Substitutions in a minibinder against a helix-turn-helix regulator

The target is a helix-turn-helix transcriptional regulator from Thermoleophilia, possibly one domain of it: MNVRPGEGDPVCPRYQDAAELVGRRWSAAVIRVTLDGPARFTHIQQRVHGVSARLLTQRLRELEDAGIVERAPGPAGAVSYSLTDKGRALARVIAELERWSRAWT

The starting binder has 72 residues: SPEALAAMRASMEKDGLSMAVNIYKYQNLNDAEIAERLKELLKDNYPAASPELVDDIVELSMKRLAELRAAQ

Predicted structure:
């Protein structure tokens, strides 16, 4: 069956790409922290328990490259990470994952 | 401004220690490797900081990390 991505047939490439982006270790957690507002690297690190600095750097770069988060100047000269409009559109997905996890795990 | 620089340094001192502790805890690196990784993190997270300030904070953070490790 030759289905165009996004037309409602099972698992188009765009859906799979989005699922894999969000499904990388710690990526959803990083997005979850930035839902609360701009966050510095060490704030994200503190809230994403167990993430190494190396992996957090990598996840932030990936989310930045995907247009989900953006870097901006923050207090005391530190870079802060914020959700873009694209990232905020994912907020509902992340919130529902959190709600599901509280109910079923 | 002198106030802005002082605020940045104070923030870097706190973040630098936190970053060093995390690198030590979650990455199997020797002290030289931890210091190098920390330097890159500070540069990335404080783009306005001079190289001299970054080096000072790396040195301070590694000293404090060593003190925390010795107290275990």
């Amino acid at each position: 069956m030759n289905v165009r991505p996004g037309e409602g047939d099972p698992v188009c490439p765009r859906y799979q790409d989005a699922a894999e982006l969000v499904g990388r270790r710690w990526s959803a957690a990083v997005i979850r922290v930035t839902l609360d507002g701009p966050a510095r690297f060490t704030h994200i690190q503190q809230r994403v328990h167990g993430v190494s600095a190396r992996l957090l750097t990598q996840r932030l770069r990936e989310l930045e490259d995907a247009g989900i988060v953006e870097r901006a100047p923050g207090p005391a000269g530190a870079v802060s990470y914020s959700l873009t409009d694209k990232g905020r559109a994912l907020a509902r997905v992340i919130a529902e994952l959190e709600r599901w996890s509280r109910a079923w795990t | 401004s002198p106030e802005a620089l002082a605020a940045m340094r104070a923030s870097m001192e706190k973040d630098g220690l936190s970053m060093a502790v995390n690198i030590y805890k979650y990455q199997n690196l020797n002290d030289a490797e931890i210091a190098e990784r920390l330097k890159e993190l500070l540069k990335d997270n404080y783009p306005a900081a001079s190289p001299e300030l970054v080096d000072d904070i790396v040195e301070l953070s590694m000293k404090r990390l060593a003190e925390l490790r010795a107290a275990q």

The site on the target spans helical residues (F41, T42, Q45, Q46, A53, R54, T57), strand residues (R71, G77, A78, V79, Y81) and loop residues (R40, G50, V51, S52, A76). The binder meets it with two helices and the loop that follows them. All structures and effects here are computed rather than measured. Each trial changes the binder and is compared with the baseline, the best design so far.

Trial 1 combines D15->L and L41->I. D15, in helix 1, forms a salt bridge with target R40 and a hydrogen bond with target T42; L41, in helix 2, rests against target F41. Predicted affinity falls sharply, and no reliable pose emerges. Leucine cannot make aspartate's polar bonds, a plausible cause, though the isoleucine may also contribute.

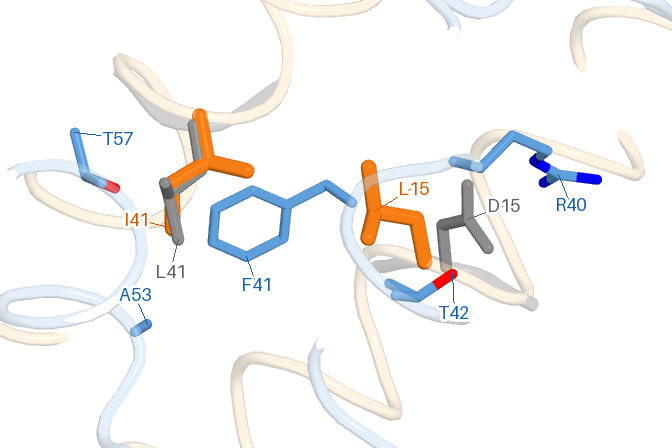
D15->L and L41->I overlaid on the baseline pose near target R40, F41 and T42, with old side chains gray, new ones orange and target residues blue. The close-ups each come from a single predicted structure, whose polar contacts are dashed; the text follows the consensus of the predictions, so the two can differ.

Trial 2 makes N45->Q in helix 2, where the asparagine lies against target F41 and pairs its backbone with that of target V79. The model suggests a far less potent binder. Its placement is uncertain, so the contacts cannot explain why one extra methylene costs so much here.

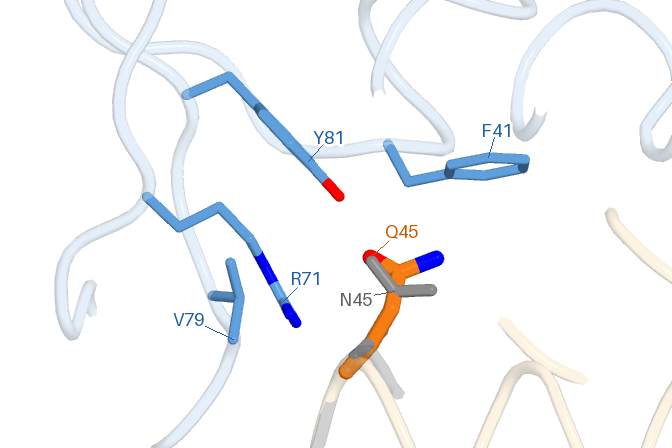
N45->Q overlaid on the baseline pose near target F41, V79 and Y81.

Trial 3 makes P47->E in the loop, replacing a proline that touches target V79. Predicted binding improves greatly. The glutamate keeps that contact and adds a salt bridge to target R71, the likely source of the gain. Binder S18 takes over from N22 in hydrogen bonding to target Q45, and binder Q27 bonds to the backbone of target R54. This variant becomes the baseline.

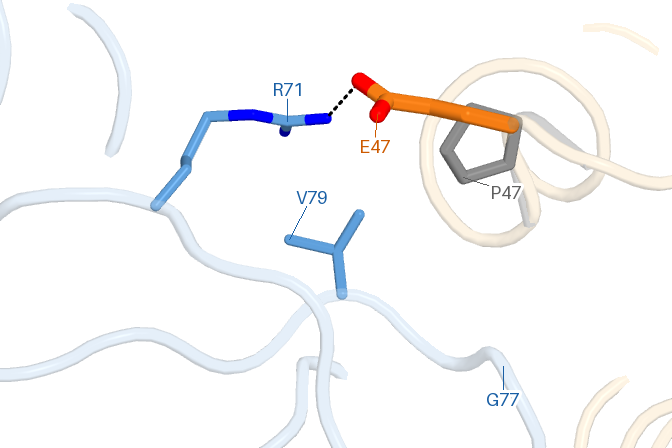
P47->E with target R71, G77 and V79.

Trial 4 pairs D44->T with E47->D. The backbone of D44, in helix 2, hydrogen bonds to target R71, while E47 bridges to that arginine. The pair is expected to lower affinity severely, leaving no dependable pose. Removing one carboxylate and shortening the other may leave the arginine poorly partnered.

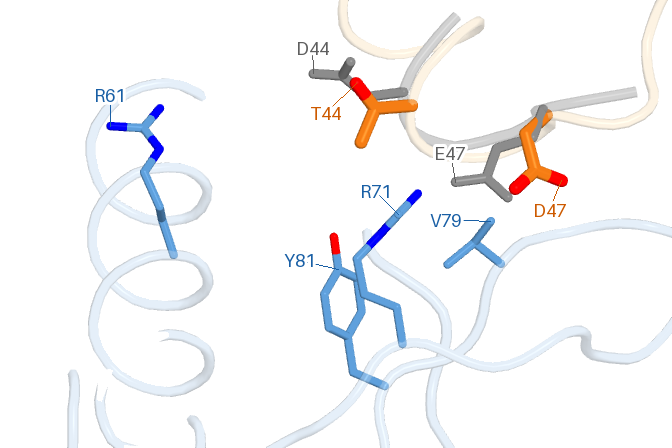
D44->T and E47->D with target R61, R71, V79 and Y81.

Trial 5 makes Q27->E and D56->E. Q27, in helix 1, touches target S52 and R54 and hydrogen bonds to the backbone of target A53 and R54; D56, in helix 3, has no lasting target contact. Predicted binding is much improved. Both positions keep their contact patterns, and binder R37 now leans on target R54. A negative charge near that arginine could help, but neither substitution is tested alone. Both enter the baseline.

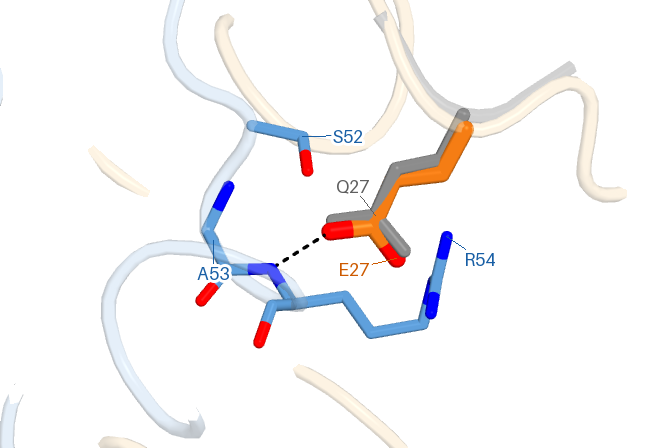
Q27->E with target S52, A53 and R54.

Trial 6 makes Y46->S. This loop tyrosine hydrogen bonds to target R40 and lies across target G77 and A78. Computed affinity decreases steeply. Serine only grazes target G77 and V79, and although binder N45 and E47 find new contacts, binder D44 loses a salt bridge to target R71. The ring probably supplies packing that a small side chain cannot.

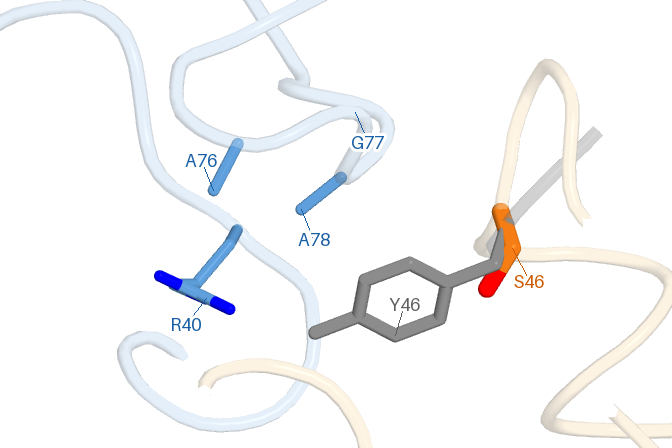
Y46->S with target R40, A76, G77 and A78.

Trial 7 makes R37->D in helix 2, where the arginine contacts target R54. The variant is predicted to be about as potent as the baseline, which stays. Aspartate forms a salt bridge with target R54, while binder S18 loses its bond to target Q45. An added ion pair need not bring a net gain.

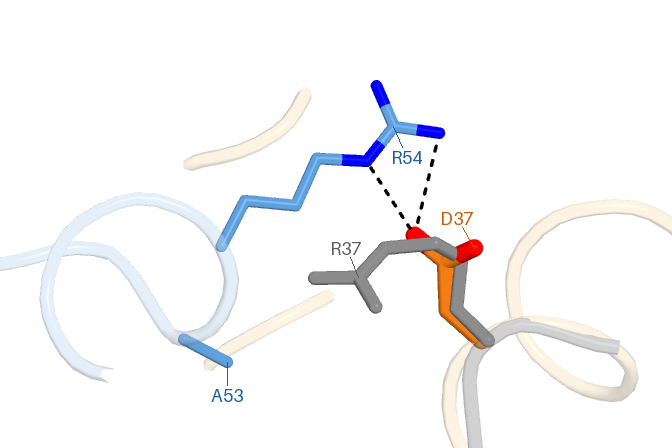
R37->D with target A53 and R54.

Trial 8 makes I23->F in helix 1, at a residue that only brushes target A53. Modelled binding holds steady, and the substitution is not kept. The ring settles against that alanine, but binder S18 and M19 lose contacts with target Q45 and F41 respectively, perhaps offsetting the extra packing.

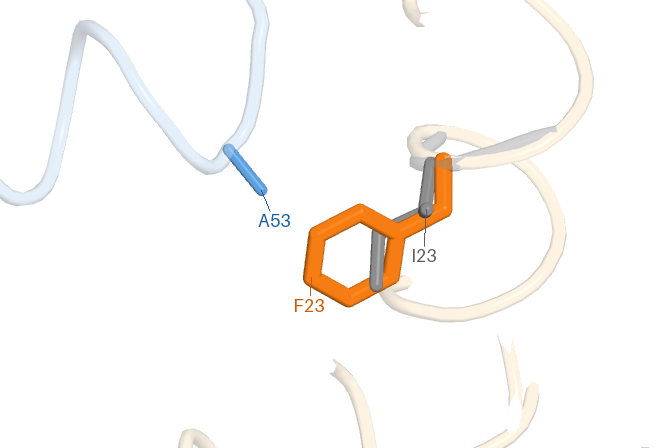
I23->F with target A53.

Trial 9 makes Y46->G, removing the side chain that meets target R40, G77 and A78. This is expected to cut affinity drastically, and no trustworthy pose remains. As with serine, the missing ring is the likely cause, and glycine may also loosen the loop.

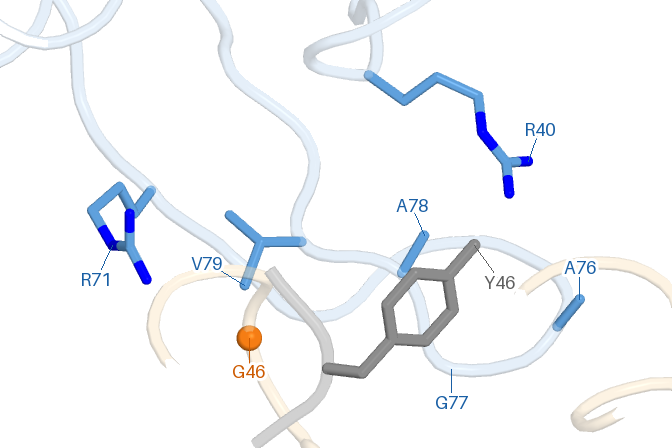
Y46->G overlaid on the baseline pose near target R40, G77 and A78.

Trial 10 joins A7->L with D15->S. A7, in helix 1, skims target A76, and D15 bonds to target R40 and T42. In the prediction, binding is badly impaired, with no settled pose. Serine can hydrogen bond but has no charge to offer the arginine. Both variants lacking D15 fare poorly, although each carries a second substitution.

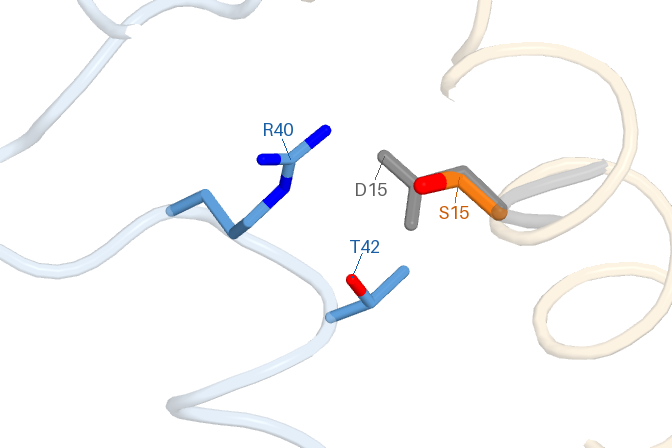
D15->S overlaid on the baseline pose near target R40 and T42.

Trial 11 makes M19->R and D44->L. M19, in helix 1, sits against target F41 and T42, and D44 holds target R71 by a salt bridge and a backbone hydrogen bond. Predicted affinity drops heavily, and the binder cannot be placed reliably. Either change could be responsible: one puts charge into a packing contact, and the other removes an ion pair.

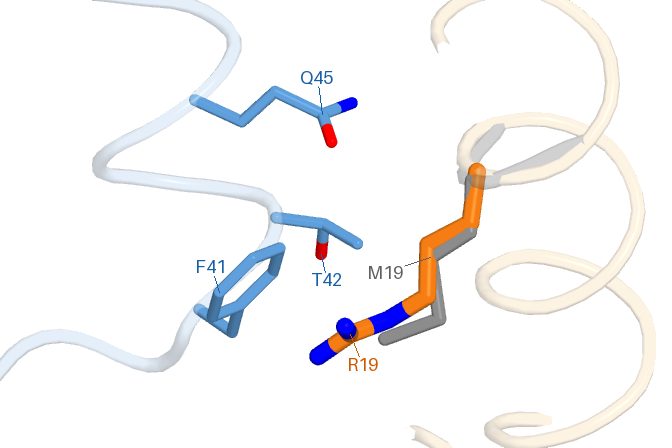
M19->R overlaid on the baseline pose near target F41, T42 and Q45.

Trial 12 combines A7->L and Y26->F, both in helix 1. A7 is at the edge of target A76, and Y26 covers target G50 and S52. The binder is predicted to remain about equally potent, so the baseline stands. Both contact patterns persist, suggesting that the tyrosine hydroxyl is dispensable. Tolerance of L7 here also points toward D15->S as the problem in trial 10.

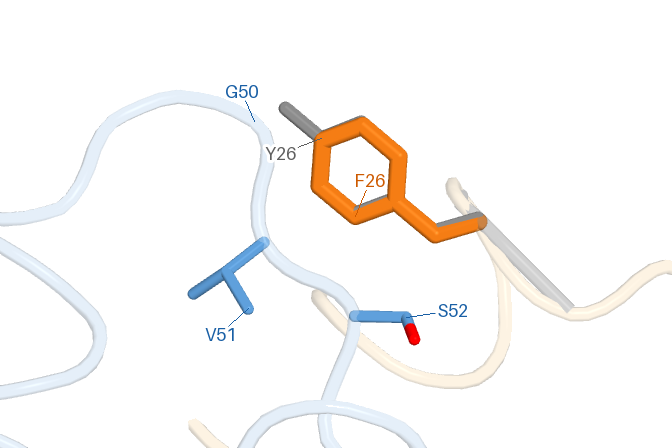
Y26->F with target G50, V51 and S52.

Trial 13 makes A7->Q and S18->R. A7 has its faint contact with target A76, and S18, also in helix 1, hydrogen bonds to target Q45. Computed binding stays level, and neither is kept. Q7 remains peripheral, R18 rests on target T42 instead, and binder M19 leaves target F41. The serine's bond appears to be optional.

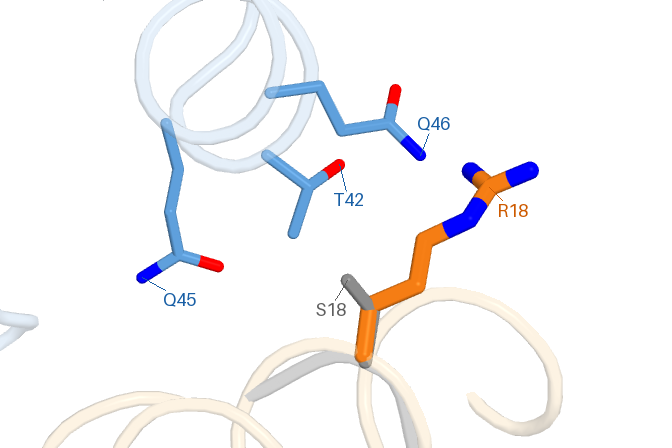
S18->R with target T42, Q45 and Q46.

Trial 14 pairs N22->Y with N45->Q. N22, in helix 1, touches target Q45 and S52 and hydrogen bonds to the backbone of target V51 and A53; N45 meets target F41 and V79. The pair is expected to lower affinity. Binder Q45 keeps the old contacts and adds a hydrogen bond to target Y81. Y22 contacts only target Q45, bonding to its backbone, so the loss of asparagine's two backbone partners may account for the decline.

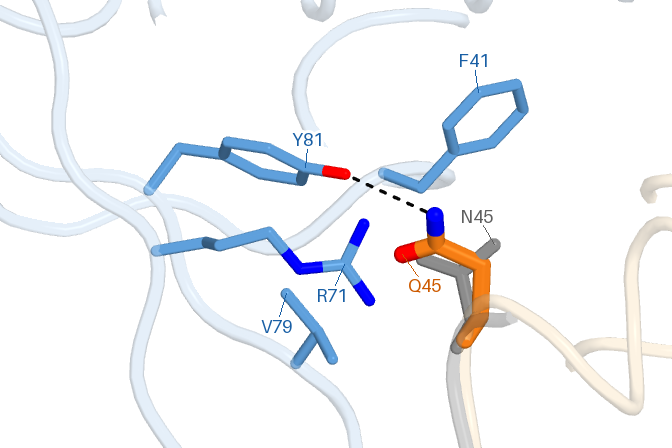
N45->Q with target F41, R71, V79 and Y81.

Trial 15 makes N45->Y and Y46->E, at neighbors that contact target F41 and V79, and target R40, G77 and A78, respectively. Modelled binding is severely impaired, without a credible pose. Glutamate might seem suited to target R40, but it lacks the ring, as serine and glycine do. The bulky Y45 could also interfere.

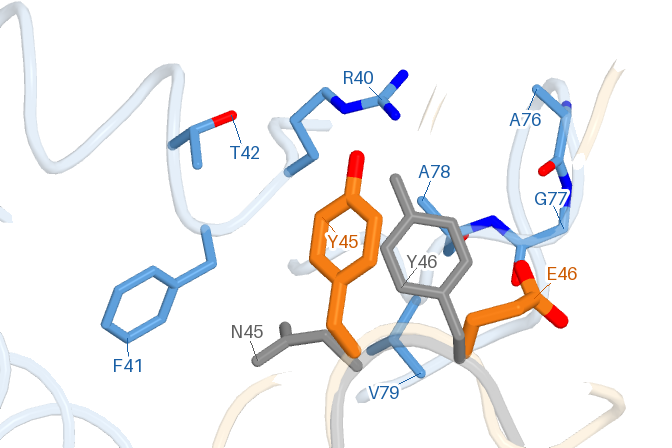
N45->Y and Y46->E overlaid on the baseline pose near target R40, F41, G77, A78 and V79.

Trial 16 combines Y26->Q and E27->D. Y26 covers target G50 and S52, while E27 touches target S52 and R54 and bonds to the backbone of target A53 and R54. Predicted affinity decreases. Q26 retains only target S52, and D27 has no stable contact. Aspartate's shorter reach and the missing ring may both matter.

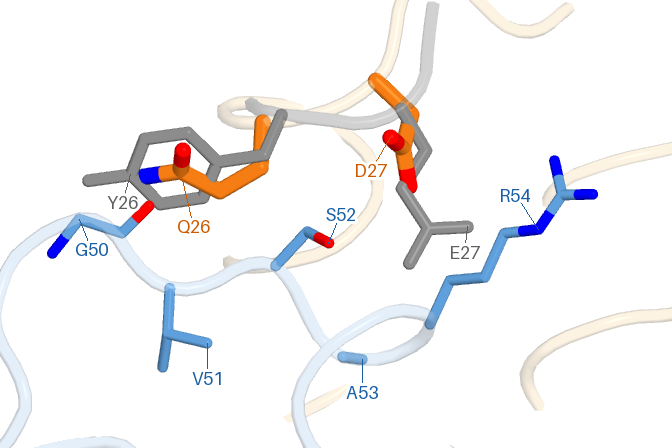
Y26->Q and E27->D with target G50, S52, A53 and R54.

Trial 17 makes N45->Q and Y46->F. N45 meets target F41 and V79, and Y46 bonds to target R40 while covering target G77 and A78. Predicted potency is about equal, and the baseline is retained. F46 keeps the packing without the hydrogen bond, suggesting that the ring matters more than the hydroxyl. Binder Q45 again reaches target Y81, so the loss in trial 2 seems to depend on the surrounding sequence.

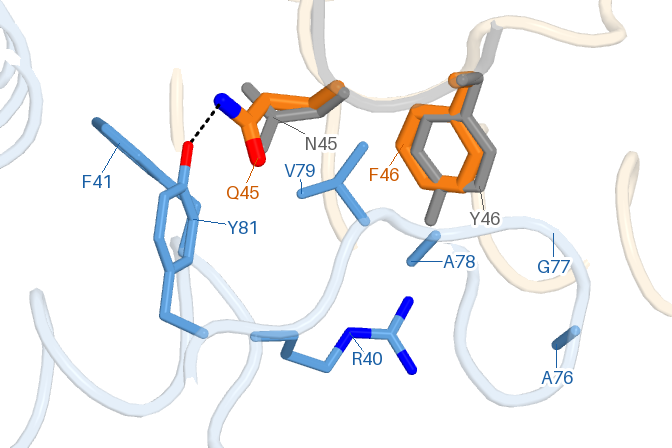
N45->Q and Y46->F with target R40, F41, G77, A78, V79 and Y81.

Trial 18 joins M8->W with E47->T. M8, in helix 1, contacts target A76, and E47 engages target R71 and V79. Modelled binding weakens greatly. Tryptophan touches both target A76 and G77, but threonine scarcely reaches either of glutamate's partners. The lost salt bridge is a likely cause, consistent with trial 3, though tryptophan's effect is not isolated.

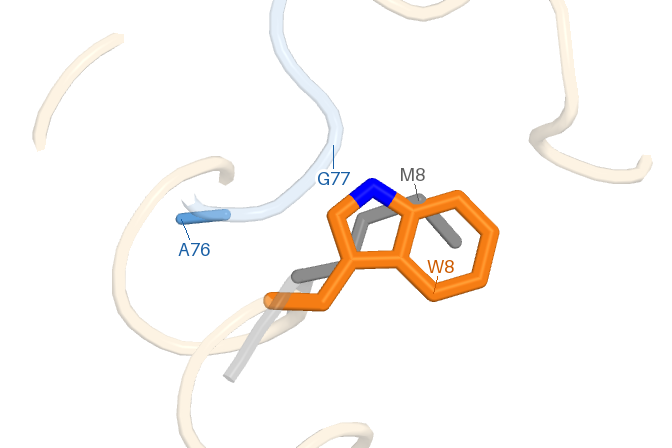
M8->W with target A76 and G77.

Trial 19 makes R37->M, at the arginine lying against target R54. This is expected to leave affinity intact, and it is not kept. Methionine preserves the packing, while binder E27 gains a salt bridge to target R54 and loses its bond to the backbone of target A53. Position 37 appears indifferent to charge.

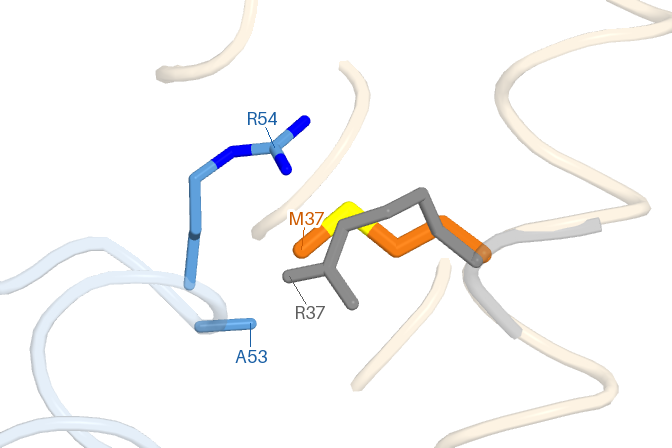
R37->M with target A53 and R54.

The best design comes from trial 5, carries Q27->E, P47->E and D56->E, and is predicted to bind far better than the start, in a confidently modelled pose: SPEALAAMRASMEKDGLSMAVNIYKYENLNDAEIAERLKELLKDNYEAASPELVDEIVELSMKRLAELRAAQ

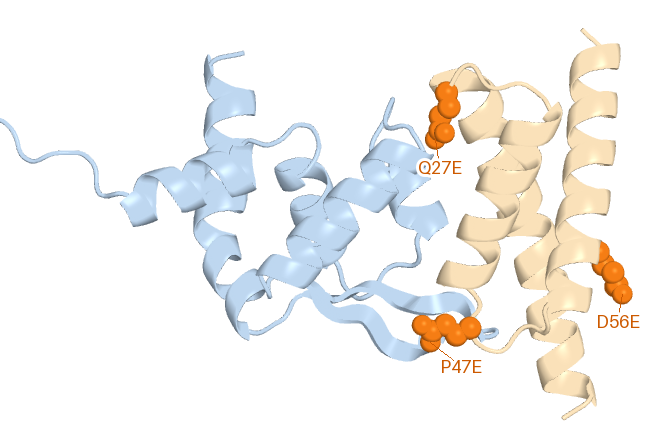
The final complex, with the target pale blue, the binder pale orange and side chains that differ from the start as orange spheres.

For this target, the predictions favor acidic side chains that can reach its arginines. The clearest case is binder E47 against target R71. Binder D15 at target R40 and D44 at target R71 also look worth keeping, as does E27 beside target R54, though all three are changed only alongside other substitutions.

The predictions also favor an aromatic ring at binder position 46, over target G77 and A78, and probably another at 26, over target G50 and S52; tyrosine or phenylalanine appears to serve. Binder N22 suits the backbone of target V51 and A53, and M19 and L41 offer nonpolar packing at target F41. Binder positions 7, 18, 23 and 37 accept the changes tried without a predicted gain, while glutamine at 45 depends on context. The substitutions to avoid, on these predictions, are those that remove the ring at 46, neutralize the acids facing target R40 and R71, or shorten the glutamates at 27 and 47.